# Mutating an antibody against a bacterial STAS domain

The target is a bacterial STAS domain-containing protein. Its binding site is mostly helical, with hydrophobic side chains lying among serines and glutamates.

Target sequence: MVEVSVEENSVNIKGNIKSIDDYLAVKKSLQDLTDSGCRSIEVCFTDSVSITSSIIGFMLKLINVDKIDLRVSAGDKKLVSLLEELELSRIFQVREL

The binder is an antibody Fv with a heavy chain (HC) and a light chain (LC).

Starting sequences: VH: EVQLQQSGAELVKPGASVKLSCTASGFSYIGYFFHWVKQRPEQGLEWIGRILTGSGSTKYDPKFQGKATITADTSSNTAYLQLSSLTSEDTAVYYCARGFDLEYWGQGTTLTVSS VL: DIVLTQSQKFMSTSVGDRVSVTCKASQNVDDFLAWYQQKPGQSPKALIYSAFDRYSGVPDRFTGSGSGTDFTLTISNVQSEDLAEYFCQQYLRPPLTFGGGTKLEIK

Predicted starting complex, target first:
Amino acid sequence: MVEVSVEENSVNIKGNIKSIDDYLAVKKSLQDLTDSGCRSIEVCFTDSVSITSSIIGFMLKLINVDKIDLRVSAGDKKLVSLLEELELSRIFQVREL
Amino acid sequence: EVQLQQSGAELVKPGASVKLSCTASGFSYIGYFFHWVKQRPEQGLEWIGRILTGSGSTKYDPKFQGKATITADTSSNTAYLQLSSLTSEDTAVYYCARGFDLEYWGQGTTLTVSS
Amino acid sequence: DIVLTQSQKFMSTSVGDRVSVTCKASQNVDDFLAWYQQKPGQSPKALIYSAFDRYSGVPDRFTGSGSGTDFTLTISNVQSEDLAEYFCQQYLRPPLTFGGGTKLEIK
């Protein structure tokens, strides 16, 4: 089960996104920020070790279609390594926490 | 609104090399994955490899190592597939595709290798 | 390499029917699974990504489901223009691989 919280322009995610309900919770939080006019978003995966293609796809849409300045922070080296293996580190401007 | 236009059909002799192109319009080319895919009627779809534009990072299916070279020119929004030492096994339709998830596909380029 | 198996190579149906195309992966691919439609003489057209998400412009009669190793593309209310071959494809681990395809024939 994932825990999602929003602070200013940051979406903080605890746990792993594994289910469609987890995806929808994260998507809703990001969508609410963009709907409120936010143009810069930080997505912080505090302890996640994995990510789904559905979240990747949604974040890519925010970057490429909505022109949002989106940055990913990851607290676990496994997620950093996964994003690097997927060659998404530069696009998501990945930073290790 | 994204369009991928591939170069025209090629008829080449065994042992030659060929360079196929794929030009993007309607978007910035930098920061995207660009893939090449081979299709033969009996063999289905085979992923050749990809390049991440901007960084130039490439990955290939091992069975195309030494056969295929993927490059990109960001100034012309064009990706290239070079195939060397051509044989009849290289006769196929070659597609380019863009996206992490291969969302957009070009029209295909027919390559015929014939003596 | 991750092998994708589409167990039915051919399927025959009628306009208005509901059909399901299956895809089984040899290893877990999570939701990194896409579906493509290829009509005779044309290039592949992307239908579904992330196992269940439709690309823009894809009719809602196309639905994707599944995760991990077992995936399904369902076409409800089949139309005559759905005559095509359908491929699954995984994009989690290089080399990226495609299923062998399922040819859908419309009576």

All structures and effects on binding here are computed, and none has been checked by experiment. Numbering is sequential along each chain. Binder residues carry HC or LC, and residues without a prefix belong to the target. Each mutant is made from, and compared with, the best design so far.

## 1. HC L52→F

HC L52, in CDR-H2, only grazes E87 and I91. What does phenylalanine do here?

It brings a large predicted loss, so the starting design stays. The mutant has no reliable modeled pose, though one possibility is that the ring is too bulky.

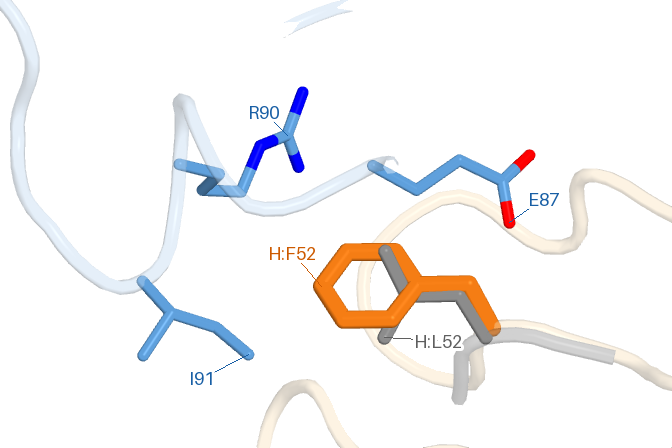
HC L52→F is overlaid on the earlier pose, with the old side chain gray, the new one orange, and target E87, R90 and I91 blue. Here and below, any dashes link polar atoms that lie close in one sampled model; a bond that most other predictions lack is treated as absent in the text.

## 2. HC F34→M

HC F34, in CDR-H1, makes no consistent target contact. How does methionine compare?

It gives a predicted gain and is carried forward. Methionine makes no consistent contact either, but HC F100 now reaches L60, suggesting an indirect adjustment of the loops.

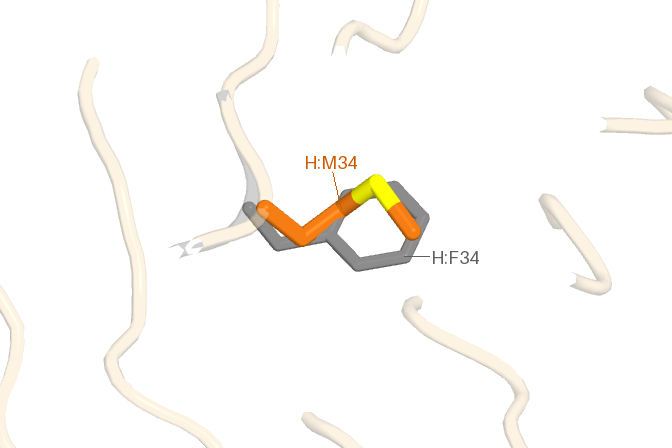
HC F34→M, with no target residue near enough to draw.

## 3. LC R93→Y

LC R93, in CDR-L3, forms a salt bridge with E85. What happens with tyrosine?

Predicted binding is about unchanged, and arginine stays. The bridge disappears, as does the contact between HC F100 and L60, so neither seems essential here.

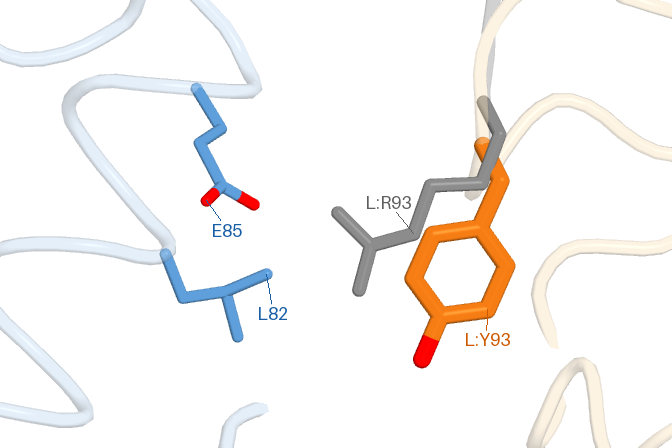
LC R93→Y beside target L82 and E85.

## 4. HC F33→Y / HC F100→I / LC R93→S

HC F33 in CDR-H1 rests against E87 and L88, HC F100 in CDR-H3 covers I56, L60, L86 and L88, and LC R93 pairs with E85. How do tyrosine, isoleucine and serine fare in their places?

The combination is dropped after a large predicted loss, with no dependable pose. Isoleucine may cover the hydrophobic patch less well than a broad ring, but no single mutation can be blamed.

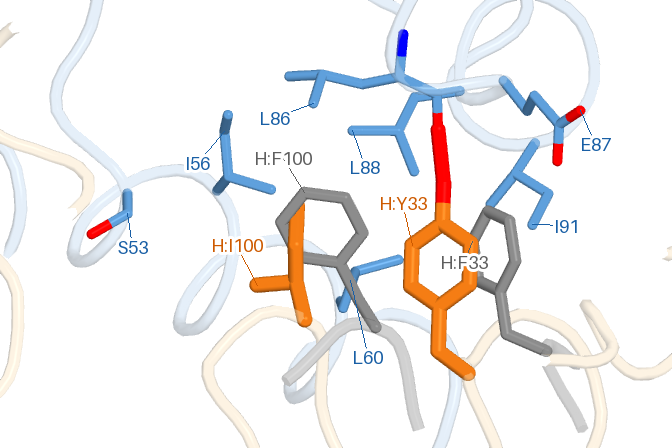
HC F33→Y / HC F100→I with target residues including I56, L60, L86, E87 and L88.

## 5. LC D53→L

LC D53, in CDR-L2, lightly touches S54. What follows when it becomes leucine?

A large predicted gain makes this the best design so far. Leucine lies against both Y23 and S54. A nonpolar side chain probably suits the tyrosine ring better than a carboxylate, which is costly to remove from water.

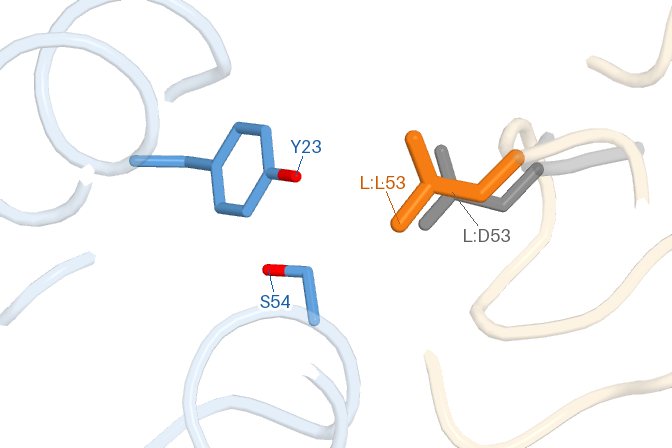
LC D53→L beside target Y23 and S54.

## 6. HC R50→W

HC R50, in CDR-H2, makes a salt bridge with E87. What is the effect of tryptophan?

The predicted loss is large, and arginine is retained. Tryptophan and HC L52 both lean on E87, while HC K59 loses contact with it. Nonpolar contact apparently cannot replace a positive partner for this glutamate.

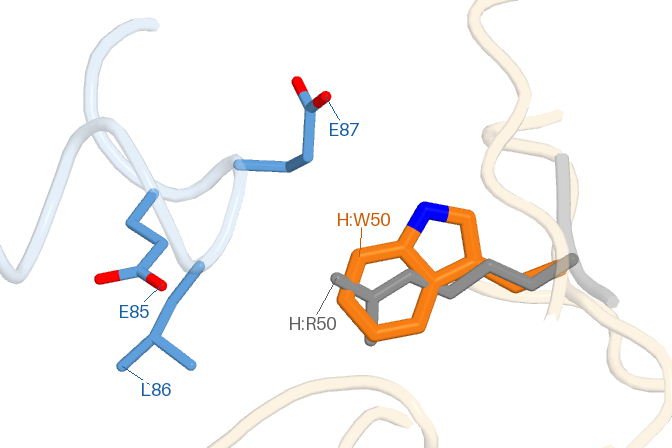
HC R50→W beside target E85, L86 and E87.

## 7. HC T53→V / LC D30→S / LC P94→V

HC T53 in CDR-H2, LC D30 in CDR-L1 and LC P94 in CDR-L3 all lack consistent target contacts. What comes of changing them to valine, serine and valine?

The result is a predicted gain, and all three are carried forward. LC S30 brushes T52, while neither valine engages the target. These contacts do not explain the gain or show which mutation matters.

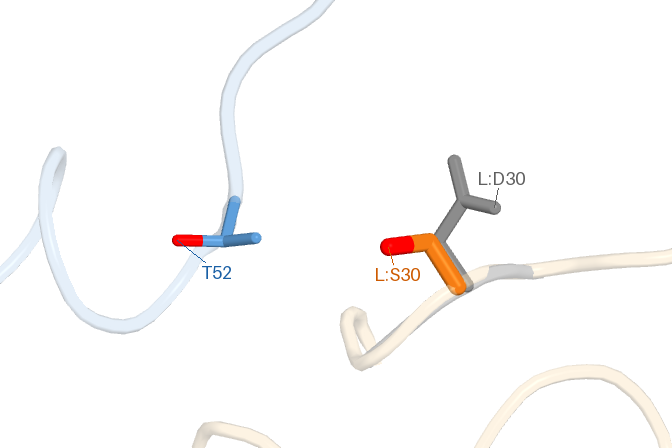
LC D30→S beside target T52.

## 8. LC Y91→P

LC Y91, in CDR-L3, lies against S53 and hydrogen-bonds to it. How does proline fare?

It is rejected with a large predicted loss. Proline gives up S53 and only skims L86. It lacks tyrosine's reach and hydroxyl, and may also distort the loop.

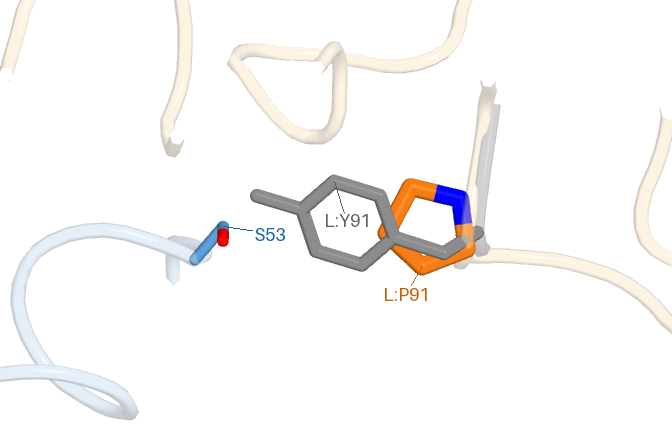
LC Y91→P beside target S53.

## 9. HC G31→M

HC G31, in CDR-H1, has a marginal contact with I91. What does a methionine side chain change?

There is no clear predicted gain or loss, so glycine stays. Methionine settles against R90 and I91, but the cost of ordering a flexible side chain may offset the added contact.

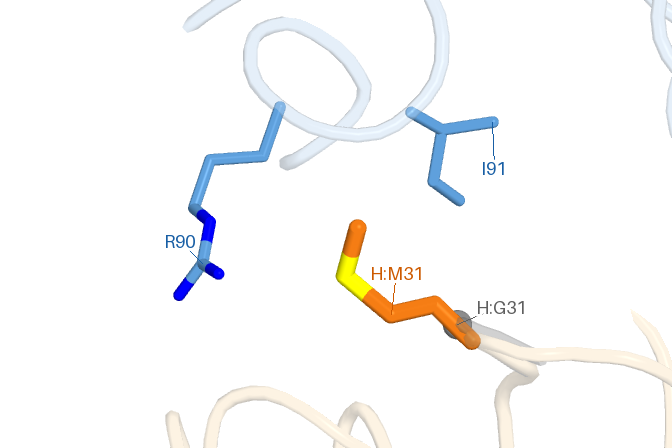
HC G31→M beside target R90 and I91.

## 10. LC F52→G

LC F52, in CDR-L2, sits against I20, Y23 and S54. What happens with glycine?

A predicted loss keeps phenylalanine in place. Glycine makes no lasting contact, LC L53 loses Y23, and LC S50 loses its hydrogen bond to the S53 backbone. The ring likely both covers nonpolar surface and positions its neighbors.

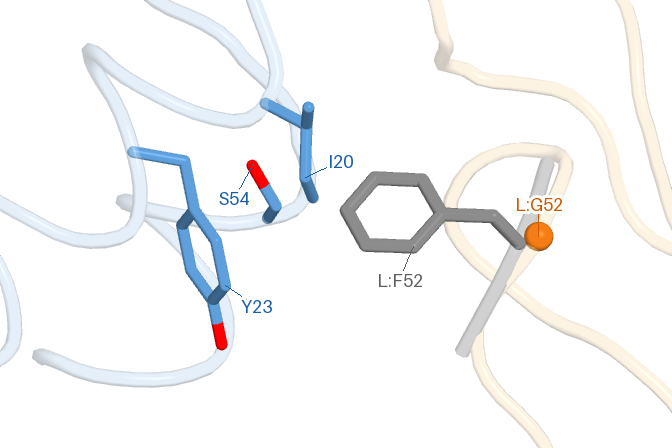
LC F52→G beside target I20, Y23 and S54.

## 11. LC D31→N

LC D31, in CDR-L1, touches T52 and S53 and hydrogen-bonds to the S53 and S54 backbone and the S54 side chain. How does asparagine compare?

It causes a large predicted loss, and aspartate remains. Asparagine merely grazes K18 and T52, LC S50 loses its hydrogen bonds to S53, and LC F52 leaves Y23. The serines lie at the start of a helix, where exposed backbone NH groups probably favor a charged acceptor over a neutral amide.

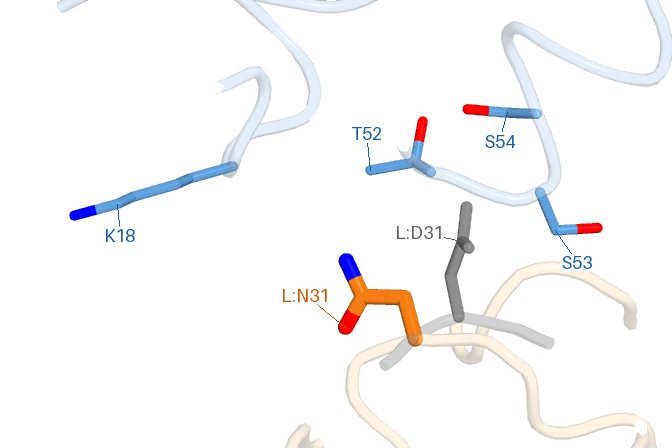
LC D31→N beside target K18, T52, S53 and S54.

## 12. HC S57→A

HC S57, in CDR-H2, hydrogen-bonds to E87. What does alanine do?

The prediction holds roughly level, and serine is kept. Alanine retains only a faint contact with E87. The hydrogen bond may add little because that glutamate already has HC R50 as a partner.

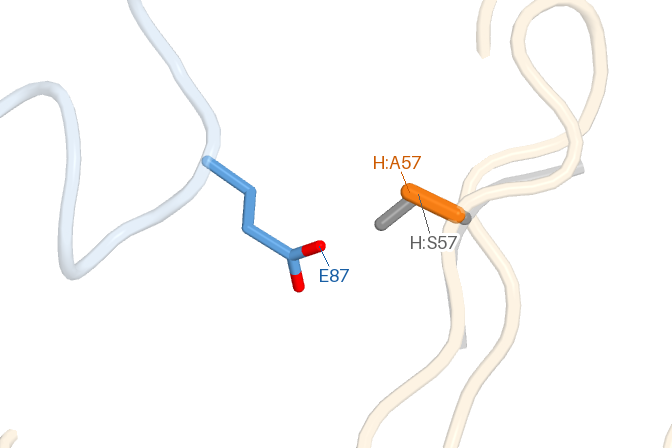
HC S57→A beside target E87.

## 13. HC L52→K / LC S50→T / LC F52→H

HC L52 skims E87 and I91, and LC F52 covers I20, Y23 and S54. LC S50, in CDR-L2, nestles against S53 and S54, hydrogen-bonding to the backbone of both and the S53 side chain. What follows from these three mutations together?

They produce a large predicted loss and are discarded. No trustworthy pose emerges. Threonine's extra methyl could crowd the serines, and lysine or histidine could be too polar, but their effects cannot be separated.

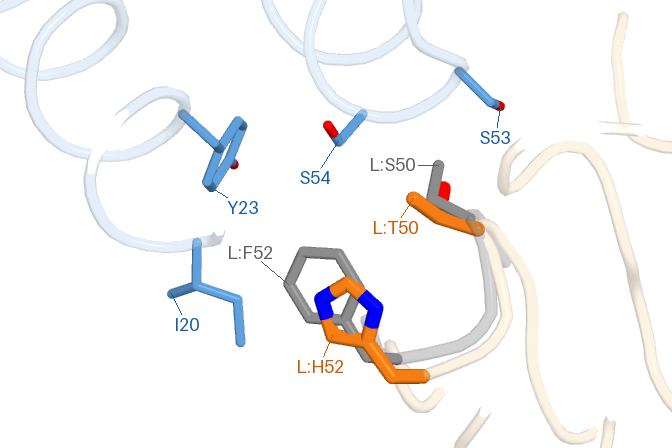
LC S50→T / LC F52→H beside target I20, Y23, S53 and S54.

## 14. HC F100→A / LC S50→N / LC L92→F

HC F100 covers the hydrophobic patch, LC S50 bonds to S53 and S54, and LC L92 in CDR-L3 brushes L82 and L86. How do alanine, asparagine and phenylalanine perform there?

The predicted loss is large, leaving the best design so far unchanged. The mutant cannot be placed with confidence. Lost hydrophobic coverage and crowding by the larger residues are both plausible, though neither is isolated.

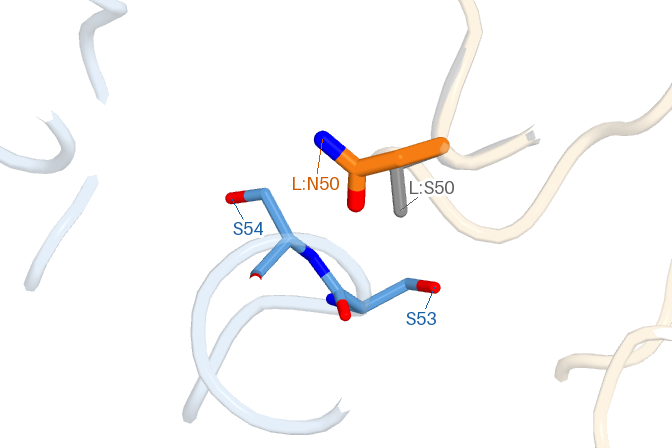
LC S50→N, overlaid on the earlier pose, beside target S53 and S54.

## 15. LC S50→F

LC S50 hydrogen-bonds to S53 and S54. What if it alone changes, to phenylalanine?

This is a large predicted loss, so serine stays. The pose is too uncertain to give contacts. The position probably needs a small polar side chain, which also fits the mutants containing threonine or asparagine there.

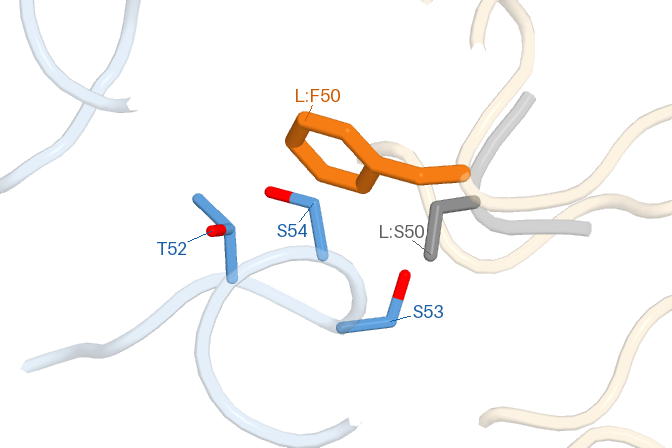
LC S50→F beside target T52, S53 and S54.

## 16. HC G31→L / HC L52→N / LC F32→G

HC G31 grazes I91, HC L52 grazes E87 and I91, and LC F32 in CDR-L1 lies across T52, S53, I56 and L86. What happens with leucine, asparagine and glycine?

A large predicted loss rules out the set. HC L31 has no consistent contact, HC N52 just reaches E87, and LC G32 just reaches S53. HC Y32 picks up I91 and LC D31 adds hydrogen bonding to S53, but LC S50 no longer presses against S53 and the LC R93 salt bridge breaks. Removing the ring is a plausible cause, though it is not tested alone.

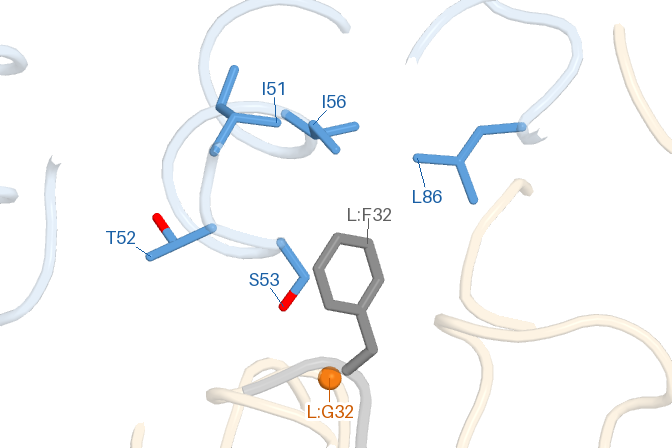
LC F32→G beside target I51, T52, S53, I56 and L86.

## 17. LC S30→N

LC S30, in CDR-L1, lightly touches T52. How does asparagine fare?

Predicted binding is much the same, and serine stays. Asparagine only brushes I51 and T52, suggesting a peripheral position that accepts either neutral polar residue.

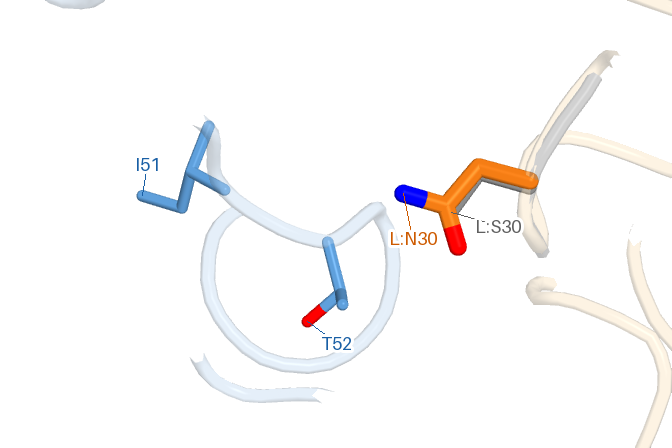
LC S30→N beside target I51 and T52.

## The resulting design

The best design overall is mutant 7, which carries HC F34→M / HC T53→V / LC D30→S / LC D53→L / LC P94→V. It shows a large predicted gain over the start, and its interface is modeled with confidence.

Final sequences: VH: EVQLQQSGAELVKPGASVKLSCTASGFSYIGYFMHWVKQRPEQGLEWIGRILVGSGSTKYDPKFQGKATITADTSSNTAYLQLSSLTSEDTAVYYCARGFDLEYWGQGTTLTVSS VL: DIVLTQSQKFMSTSVGDRVSVTCKASQNVSDFLAWYQQKPGQSPKALIYSAFLRYSGVPDRFTGSGSGTDFTLTISNVQSEDLAEYFCQQYLRVPLTFGGGTKLEIK

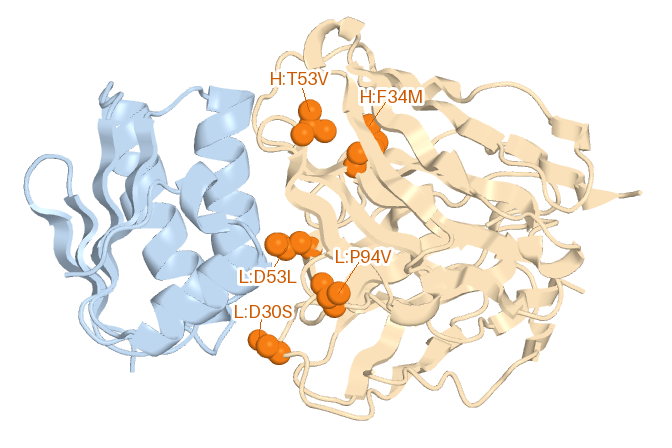
The final complex, with the target pale blue, the binder pale orange, and side chains that differ from the start as orange spheres.

## What this target wants from a binder

At S53 and S54, the predictions favor precise hydrogen bonding from a carboxylate at LC D31, a small hydroxyl side chain at LC S50 and tyrosine at LC Y91. Next to these, they favor nonpolar cover for Y23 from LC F52 and LC L53. At E87, they favor the positive charge of HC R50.

The patch formed by I56, L60, L86 and L88 appears to suit the aromatic rings of HC F100 and LC F32, although both are replaced only alongside other mutations. HC M34 seems to help indirectly.

Some contacts count for little in the predictions: the LC R93 salt bridge and the HC S57 hydrogen bond can each go, and extra contact from HC M31 brings no clear benefit. The modeled results argue against large rings in place of LC S50 or HC L52, against neutralizing LC D31 or HC R50, and against stripping the aromatic side chains from the interface.